Target, a YopX protein domain-containing protein from metagenomes: MNNIKFRQAIFLGDEFHHWHYWGFIDGAFIGPETNLSSTSEALKNSQMFTTLLDKNKARIYEGDKVKDWHNDYKAVVVEWDEGWSGFAPFINFTNHHQSDMTEVIGNIYESD

Starting minibinder: MERKEIIEKNGYRIVKDLDDPNTNLLIFPLESKDGKVNVLIVERDKKGRIISARLEEIDESELQ

Co-folded model of the target and the binder:
């Protein structure tokens, strides 16, 4: 249950404004945000927590940009893979040790 | 007897309807009592975007 977490990118116009975190948060269920004064692209910008932590103990979410040794430390976007029903590039992760070598360096909504 | 594939990952279950390969339902069991379970049901579209999320109470037998 503590792994049931999502984040929703909230836009003001075309610009990312903030995250709305939803799901099981601090012992309570919080729903996704709807009917916001933000962008018309609305609540469909939700991303799921992968249940994995990176080398810095940061939660790895769908849409994060990550580096690890499996990809020659090249940045890769964390994506839902329908065929495997899991998150690339972690589809074959077997234990916590492999995510310990992963680093979150950004995400698809908060561009530099 | 229903044509569904159930995959368990990291404390949640993924239900795929084998008769509709474009449907991807994620079922997160929350609380169980007296043969019933509260679940969060999340649906993804063909592009993998989350398009709906709802809370339901279902029989535990439906999760197998």
């Amino acid at each position: 249950m503590n792994n049931i977490k999502f984040r929703q990118a909230i836009f003001l116009g075309d610009e990312f404004h903030h995250w709305h975190y939803w799901g099981f948060i601090d012992g309570a269920f919080i729903g996704p945000e709807t009917n916001l004064s933000s962008t018309s692209e609305a609540l469909k910008n939700s991303q799921m927590f992968t249940t994995l932590l990176d080398k810095n103990k940061a939660r790895i979410y769908e849409g994060d940009k990550v580096k690890d040794w499996h990809n020659d430390y090249k940045a890769v976007v964390v994506e839902w893979d329908e065929g495997w029903s899991g998150f690339a590039p972690f589809i074959n992760f077997t234990n916590h040790h492999q995510s310990d070598m992963t680093e979150v360096i950004g995400n698809i909504y908060e561009s530099d | 007897m229903e044509r569904k594939e159930i995959i368990e990952k990291n404390g949640y279950r993924i239900v795929k309807d084998l008769d509709d390969p474009n449907t991807n339902l994620l079922i997160f069991p929350l609380e169980s009592k007296d043969g019933k379970v509260n679940v969060l049901i999340v649906e993804r579209d063909k592009k993998g975007r989350i398009i709906s999320a709802r809370l339901e109470e279902i029989d535990e037998s439906e999760l197998q």

All structures and outcomes described here are predicted by a model, and none has been measured experimentally.

## Step 1: Asn24Gln

Asn24, on the binder's third strand, only grazes target Glu82. Lengthening it to glutamine gives a predicted gain over the starting design, and this variant becomes the reference, the best design so far. Gln24 hydrogen-bonds to target Trp80, Ser85 and the Glu82 backbone, probably because one extra methylene brings its amide within reach. Binder Lys9 also gains a bond to the target's Ser85 backbone, while binder Asn10 loses contact with target Thr51.

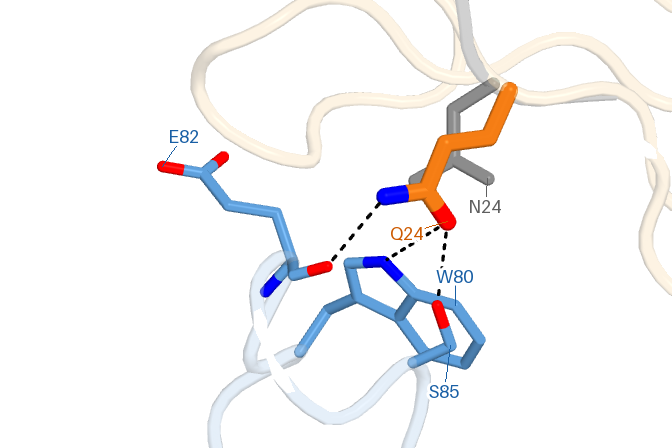
Asn24Gln beside target Trp80, Glu82 and Ser85, with the old side chain gray, the new one orange and target residues blue. Only one of the repeated predictions is pictured each time, with dashes for its possible hydrogen bonds; the description keeps to bonds found in a majority of the models.

## Step 2: Ile50Met and Ala53Trp

Ile50, in a binder loop, rests against target Phe6, Leu43 and Ser46, and Ala53, on the fifth strand, meets target Trp22. The pair of edits is predicted to stabilize the complex, and both are carried forward. Met50 extends its contacts to target Gln47, and Trp53 trades Trp22 for target Phe29, Pro32 and Leu43. Burying more nonpolar surface is the likely benefit, though the two contributions cannot be separated.

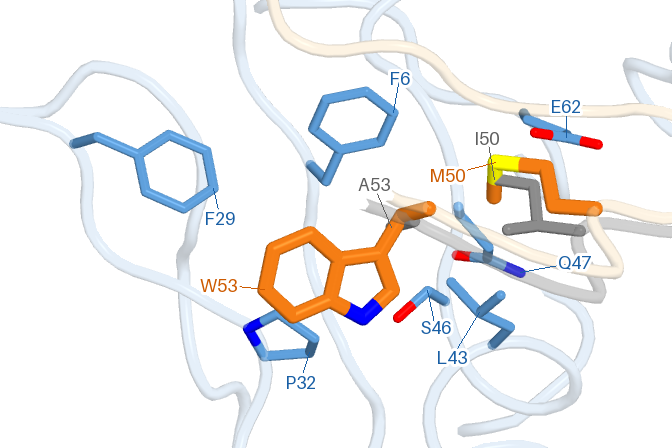
Ile50Met and Ala53Trp among target Phe6, Phe29, Pro32, Leu43, Ser46 and Gln47.

## Step 3: Arg44Lys and Trp53Ala

Arg44, on the binder's fourth strand, forms a salt bridge with target Glu62 and lies against target Trp80. Trp53 covers target Phe29, Pro32 and Leu43. This variant ranks lower, so the reference stands. Lys44 keeps both of arginine's contacts, whereas Ala53 retains only Leu43. That points toward the missing indole, although the lysine and a shift in binder Met50's contacts may also contribute.

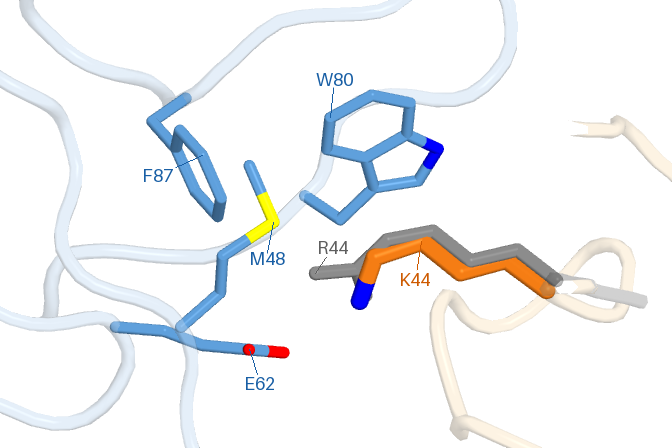
Arg44Lys with target Met48, Glu62, Trp80 and Phe87.

## Step 4: Ile7Thr and Leu40Asp

Ile7, on the binder's first strand, brushes target Ser85, while Leu40, on the fourth, sits against target Phe6 and Phe29. The result is a large predicted loss, and neither edit is kept. The model cannot place this binder with confidence. Aspartate is the likelier cause, since burying a carboxylate against aromatic rings strips away its water without supplying a partner.

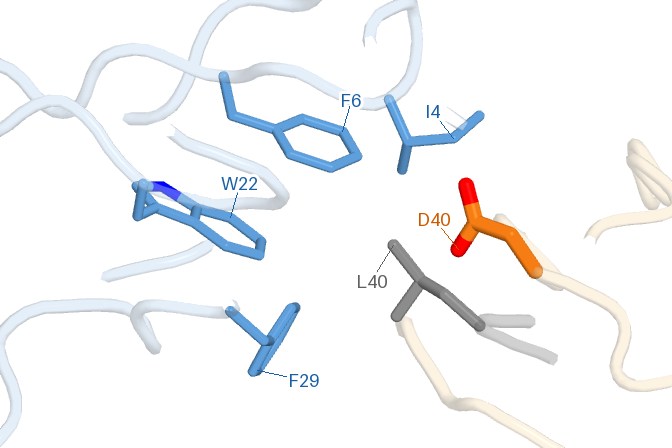
Leu40Asp near target Ile4, Phe6, Trp22 and Phe29.

## Step 5: Arg44Val and Trp53Glu

These edits replace the binder's salt bridge partner for target Glu62 and the ring covering target Phe29, Pro32 and Leu43. They are predicted to destabilize the complex severely and are dropped. No reliable binding arrangement emerges. Valine cannot pair with Glu62, and glutamate brings charge to a nonpolar patch, so either could be responsible.

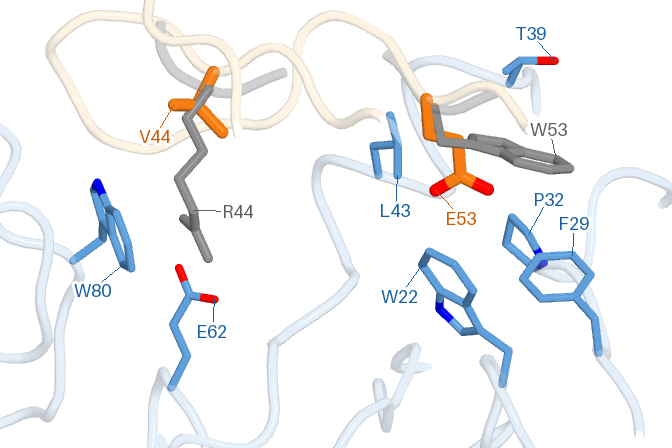
Trp53Glu and Arg44Val laid onto the earlier design's pose, with target Phe29, Pro32, Leu43, Glu62 and Trp80.

## Step 6: Ile14Pro, Arg44Gln and Leu55Tyr

Ile14, on the binder's second strand, contacts target Trp80 and Ser85. Arg44 pairs with target Glu62, and Leu55, on the fifth strand, touches target Phe29. The variant ranks far lower and is set aside. Its position on the target is uncertain. Proline lacks a backbone NH and may disrupt the binder's sheet, and glutamine cannot form the salt bridge. The tyrosine's own effect is unknown.

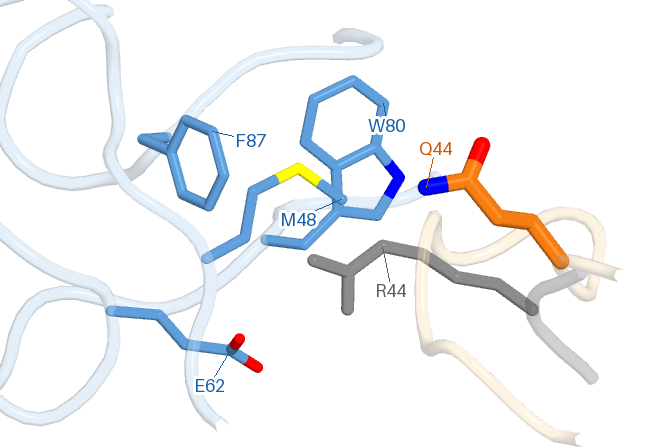
Arg44Gln with target Met48, Glu62, Trp80 and Phe87.

## Step 7: Phe28Lys, Glu31Ser and Leu55Asp

On the binder's third strand, Phe28 nestles against target Ile4, Phe6 and Met48, and Glu31 skims target Phe24. Leu55 leans on target Phe29. A large predicted loss follows, leaving the reference unchanged. The model finds no convincing way to dock the variant, plausibly because two hydrophobic contact residues become charged at once.

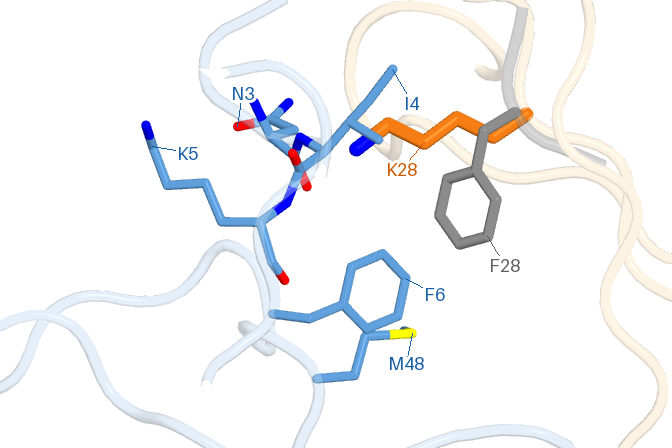
Phe28Lys laid onto the earlier design's pose, near target Ile4, Phe6 and Met48.

## Step 8: Ile14His

Here only Ile14 changes, the binder residue lying against target Trp80 and Ser85. Histidine is predicted to destabilize the complex strongly and is not retained. It touches the same two residues, though binder Gln24 loses a hydrogen bond to target Glu82. The contacts hardly explain so large an effect. Perhaps a flat, polar imidazole fits this spot less well than a branched hydrocarbon, which also favors strand structure.

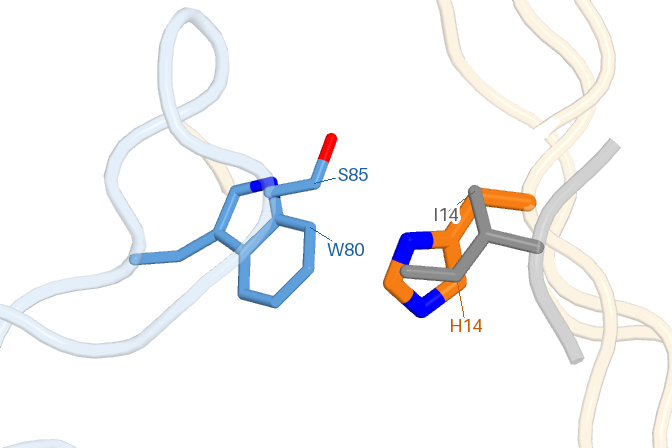
Ile14His against target Trp80 and Ser85.

## Step 9: Lys16Asp and Leu26Arg

Lys16, on the binder's second strand, hydrogen-bonds to target Ser85, and Leu26, on the third, contacts target Met48 and Trp80. With both replaced, the design ranks far lower and is discarded. No dependable pose is found. Aspartate may be repelled by nearby target Glu82, while arginine puts a long, charged group into a hydrophobic site.

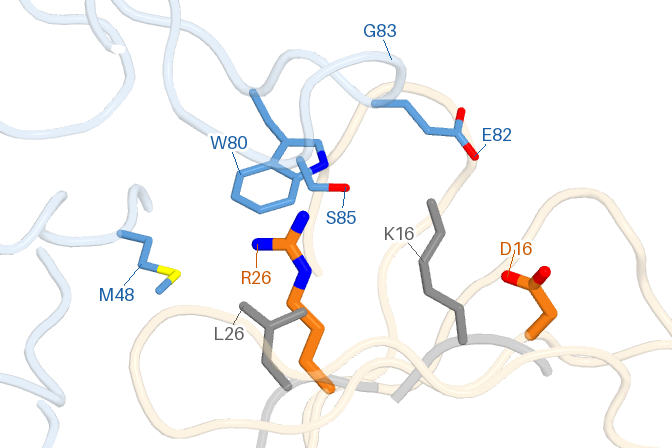
Leu26Arg and Lys16Asp with target Met48, Trp80, Glu82 and Ser85.

## Step 10: Gln24Asp and Arg44Phe

Binder Gln24 hydrogen-bonds to target Trp80, Glu82 and Ser85, and binder Arg44 engages target Glu62 and Trp80. The predicted loss is large, and the reference stays. The binder's placement is again unresolved. Aspartate is shorter than glutamine and has no side-chain donor for Glu82, and phenylalanine cannot balance Glu62, so both polar contact sites probably suffer.

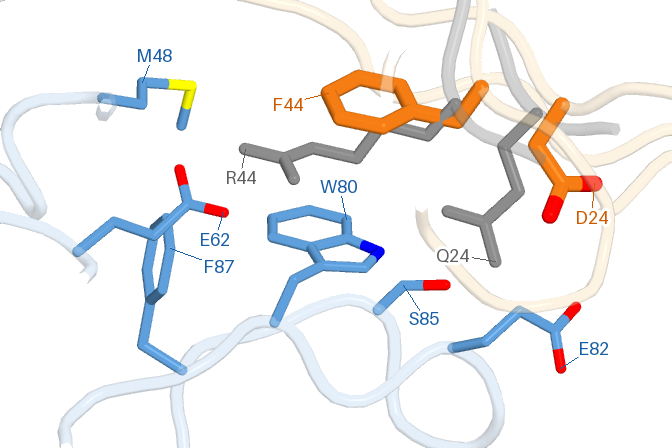
Arg44Phe and Gln24Asp laid onto the earlier design's pose, with target Glu62, Trp80, Glu82 and Ser85.

## Step 11: Asn10Glu, Lys16Ala and Pro29Glu

Binder Asn10, in a loop, lightly touches target Asn3 and Thr51. Lys16 bonds to target Ser85, and Pro29, on the third strand, grazes target Met1 and Ile4. Together the edits are predicted to destabilize the complex greatly, and none is kept. Glu10 and Ala16 make no lasting target contact, and Glu29 remains marginal. Binder Ile14, Gln24 and Leu26 each lose a contact too, suggesting that the interface loosens around target Trp80 and Ser85.

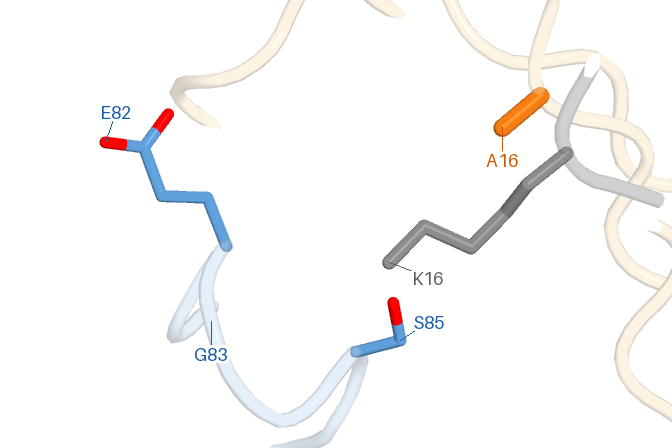
Lys16Ala beside target Glu82, Gly83 and Ser85.

## Step 12: Ile51Trp

Ile51, on the binder's fifth strand, has only a glancing contact with target Leu43. Tryptophan here ranks lower, so isoleucine stays. The larger ring engages Leu43 no better. The contacts do not account for the drop, but the extra bulk apparently finds no surface to fill.

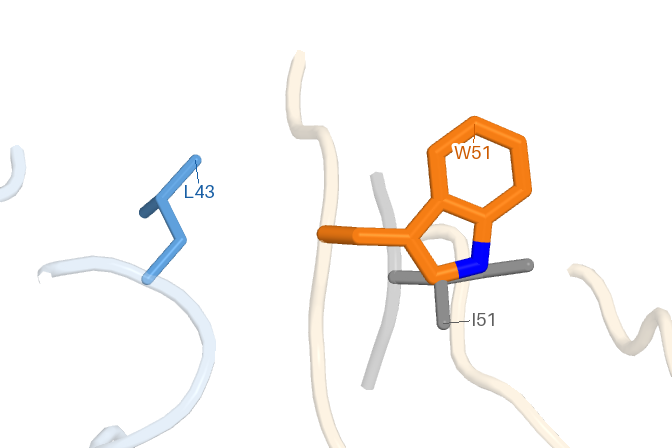
Ile51Trp near target Leu43.

## Step 13: Lys9Arg and Pro29Ile

Lys9, on the binder's first strand, hydrogen-bonds to the backbone of target Ser85, while Pro29 just reaches target Met1 and Ile4. The outcome is a predicted gain, making this the new reference. Arg9 bonds to the backbones of both target Trp84 and Ser85, as its several donors allow, although binder Gln24 gives up a bond to target Glu82. Ile29 only brushes Ile4, but may suit a strand better than proline. Either edit could supply the gain.

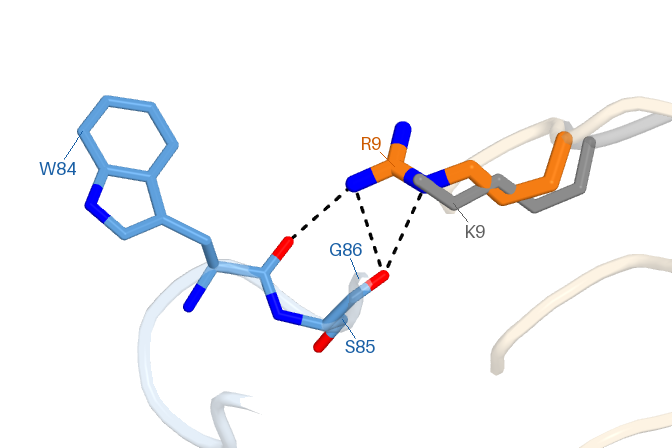
Lys9Arg beside target Trp84, Ser85 and Gly86.

## Step 14: Arg13Lys, Ser32Lys and Val42Ile

Binder Arg13 and Ser32 have no consistent target contact, and Val42, on the fourth strand, touches target Phe6. This combination ranks higher, and all three edits enter the reference. Neither lysine settles on the target, while Ile42 still meets Phe6 and may fill the space more snugly, though its effect is not isolated. Binder Gln24 regains its bond to target Glu82, and binder Lys16 loses one to that residue's backbone.

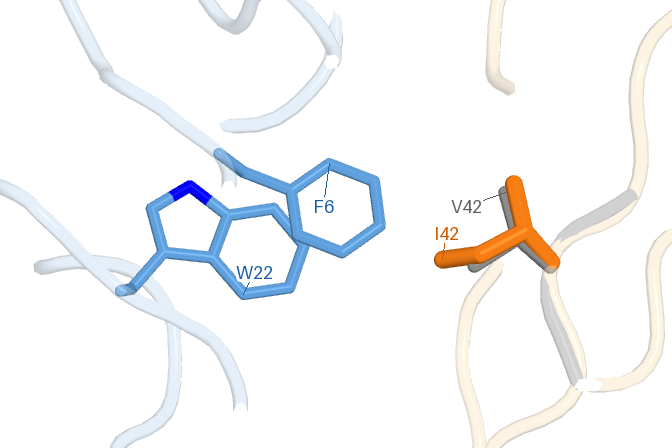
Val42Ile with target Phe6 and Trp22.

## Step 15: Asn10Asp, Ile14Leu and Leu26Arg

In the reference, binder Asn10 hydrogen-bonds to target Thr51, Ile14 contacts target Trp80 and Ser85, and Leu26 contacts target Met48 and Trp80. The three edits bring a large predicted loss and are dropped. Asp10 lets go of Thr51, Leu14 and Arg26 keep only Trp80, and binder Gln24 loses two hydrogen bonds. As in step 9, charge at position 26 is a suspect, but it is never tested alone.

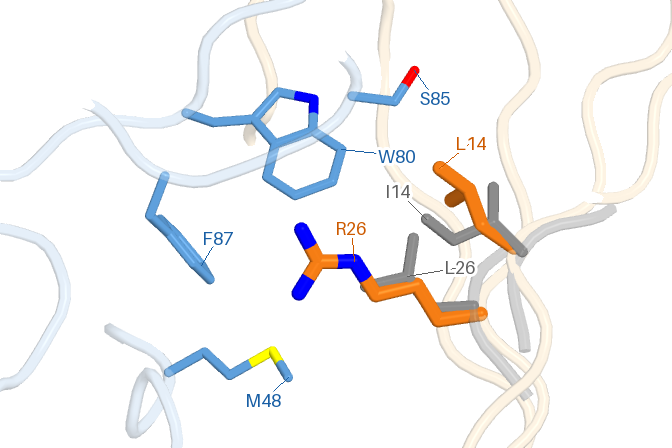
Leu26Arg and Ile14Leu with target Met48, Trp80, Ser85 and Phe87.

## Step 16: Leu55Trp

Binder Leu55 rests on target Phe29. Swapping it for tryptophan leaves the ranking essentially unchanged, and the reference keeps leucine. Trp55 reaches target Phe24 as well as Phe29, but binder Leu40 loses target Phe6 and Phe29. The new packing seems to be offset by the packing it displaces.

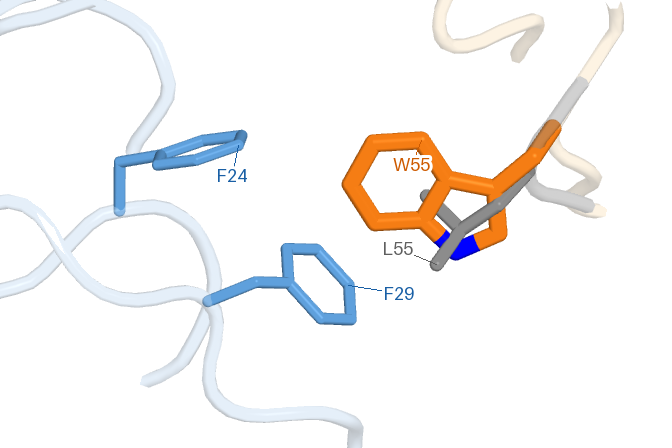
Leu55Trp against target Phe24 and Phe29.

## Step 17: Tyr12Arg and Ile42Val

Tyr12, on the binder's second strand, lies against target Met48 and Trp80, and Ile42 meets target Phe6. The variant ranks far lower and is not adopted. Arg12 instead hydrogen-bonds to the backbones of target Asn3 and Phe49, Val42 scarcely reaches Phe6, and binder Gln24's bonds rearrange. Earlier references tolerated valine, so losing the aromatic ring is probably the larger cost.

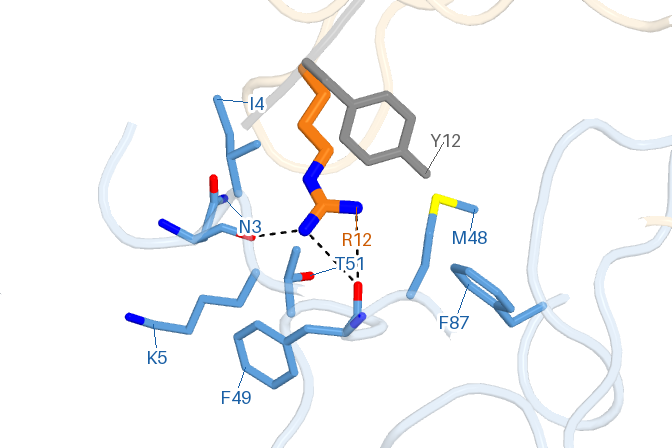
Tyr12Arg near target Asn3, Met48 and Phe49.

## Step 18: Arg44His and Met50Ile

Binder Arg44 holds target Glu62 and Trp80, while Met50 spans target Phe6, Leu43, Ser46 and Gln47. These edits are predicted to destabilize the complex sharply, so the reference remains. The model cannot settle on a bound structure. Since the starting design accommodated Ile50, suspicion falls mainly on histidine, which is shorter than arginine and usually uncharged.

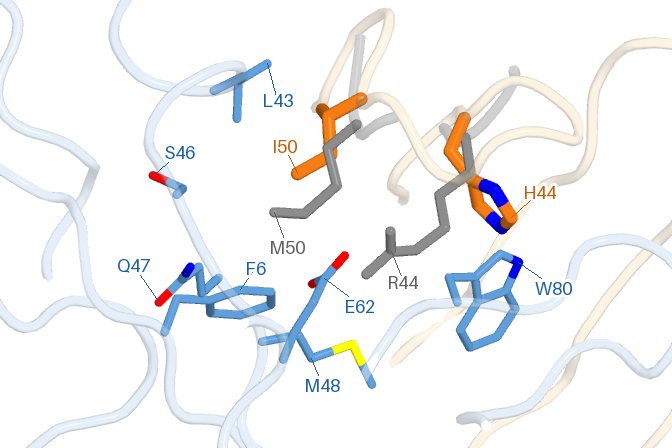
Met50Ile and Arg44His laid onto the earlier design's pose, with target Phe6, Leu43, Gln47, Glu62 and Trp80.

## What the target wants

The best design overall comes from step 14 and carries Lys9Arg, Arg13Lys, Asn24Gln, Pro29Ile, Ser32Lys, Val42Ile, Ile50Met and Ala53Trp. It ranks far higher than the start, with a confidently predicted interface.

Final sequence: MERKEIIERNGYKIVKDLDDPNTQLLIFILEKKDGKVNVLIIERDKKGRMISWRLEEIDESELQ

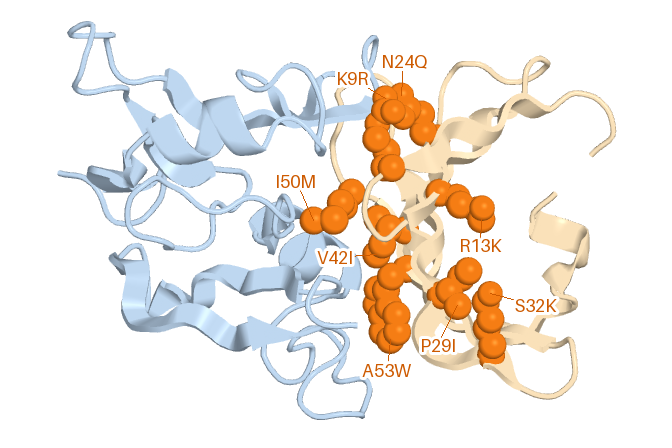
The whole final complex, with the target pale blue, the binder pale orange and side chains that differ from the start as orange spheres.

The predictions favor a broad hydrophobic face on the binder's sheet. Binder Tyr12, Ile14 and Leu26 surround target Trp80, with Tyr12 and Leu26 also covering target Met48. Binder Phe28, Leu40, Ile42 and Met50 gather around target Phe6, while Trp53 and Leu55 cover target Phe29. These positions appear to need aliphatic or aromatic side chains of fitting size.

At the polar sites, the predictions favor long hydrogen-bond donors. Binder Arg9, Lys16 and Gln24 engage the target stretch from Glu82 to Ser85, and Arg44 pairs with target Glu62. Every variant without a positive residue at position 44 ranks far lower, though each carries other edits too.

The predictions argue against charge on the hydrophobic face, histidine at position 14, acidic residues facing target Glu82, and added bulk that reaches no new surface.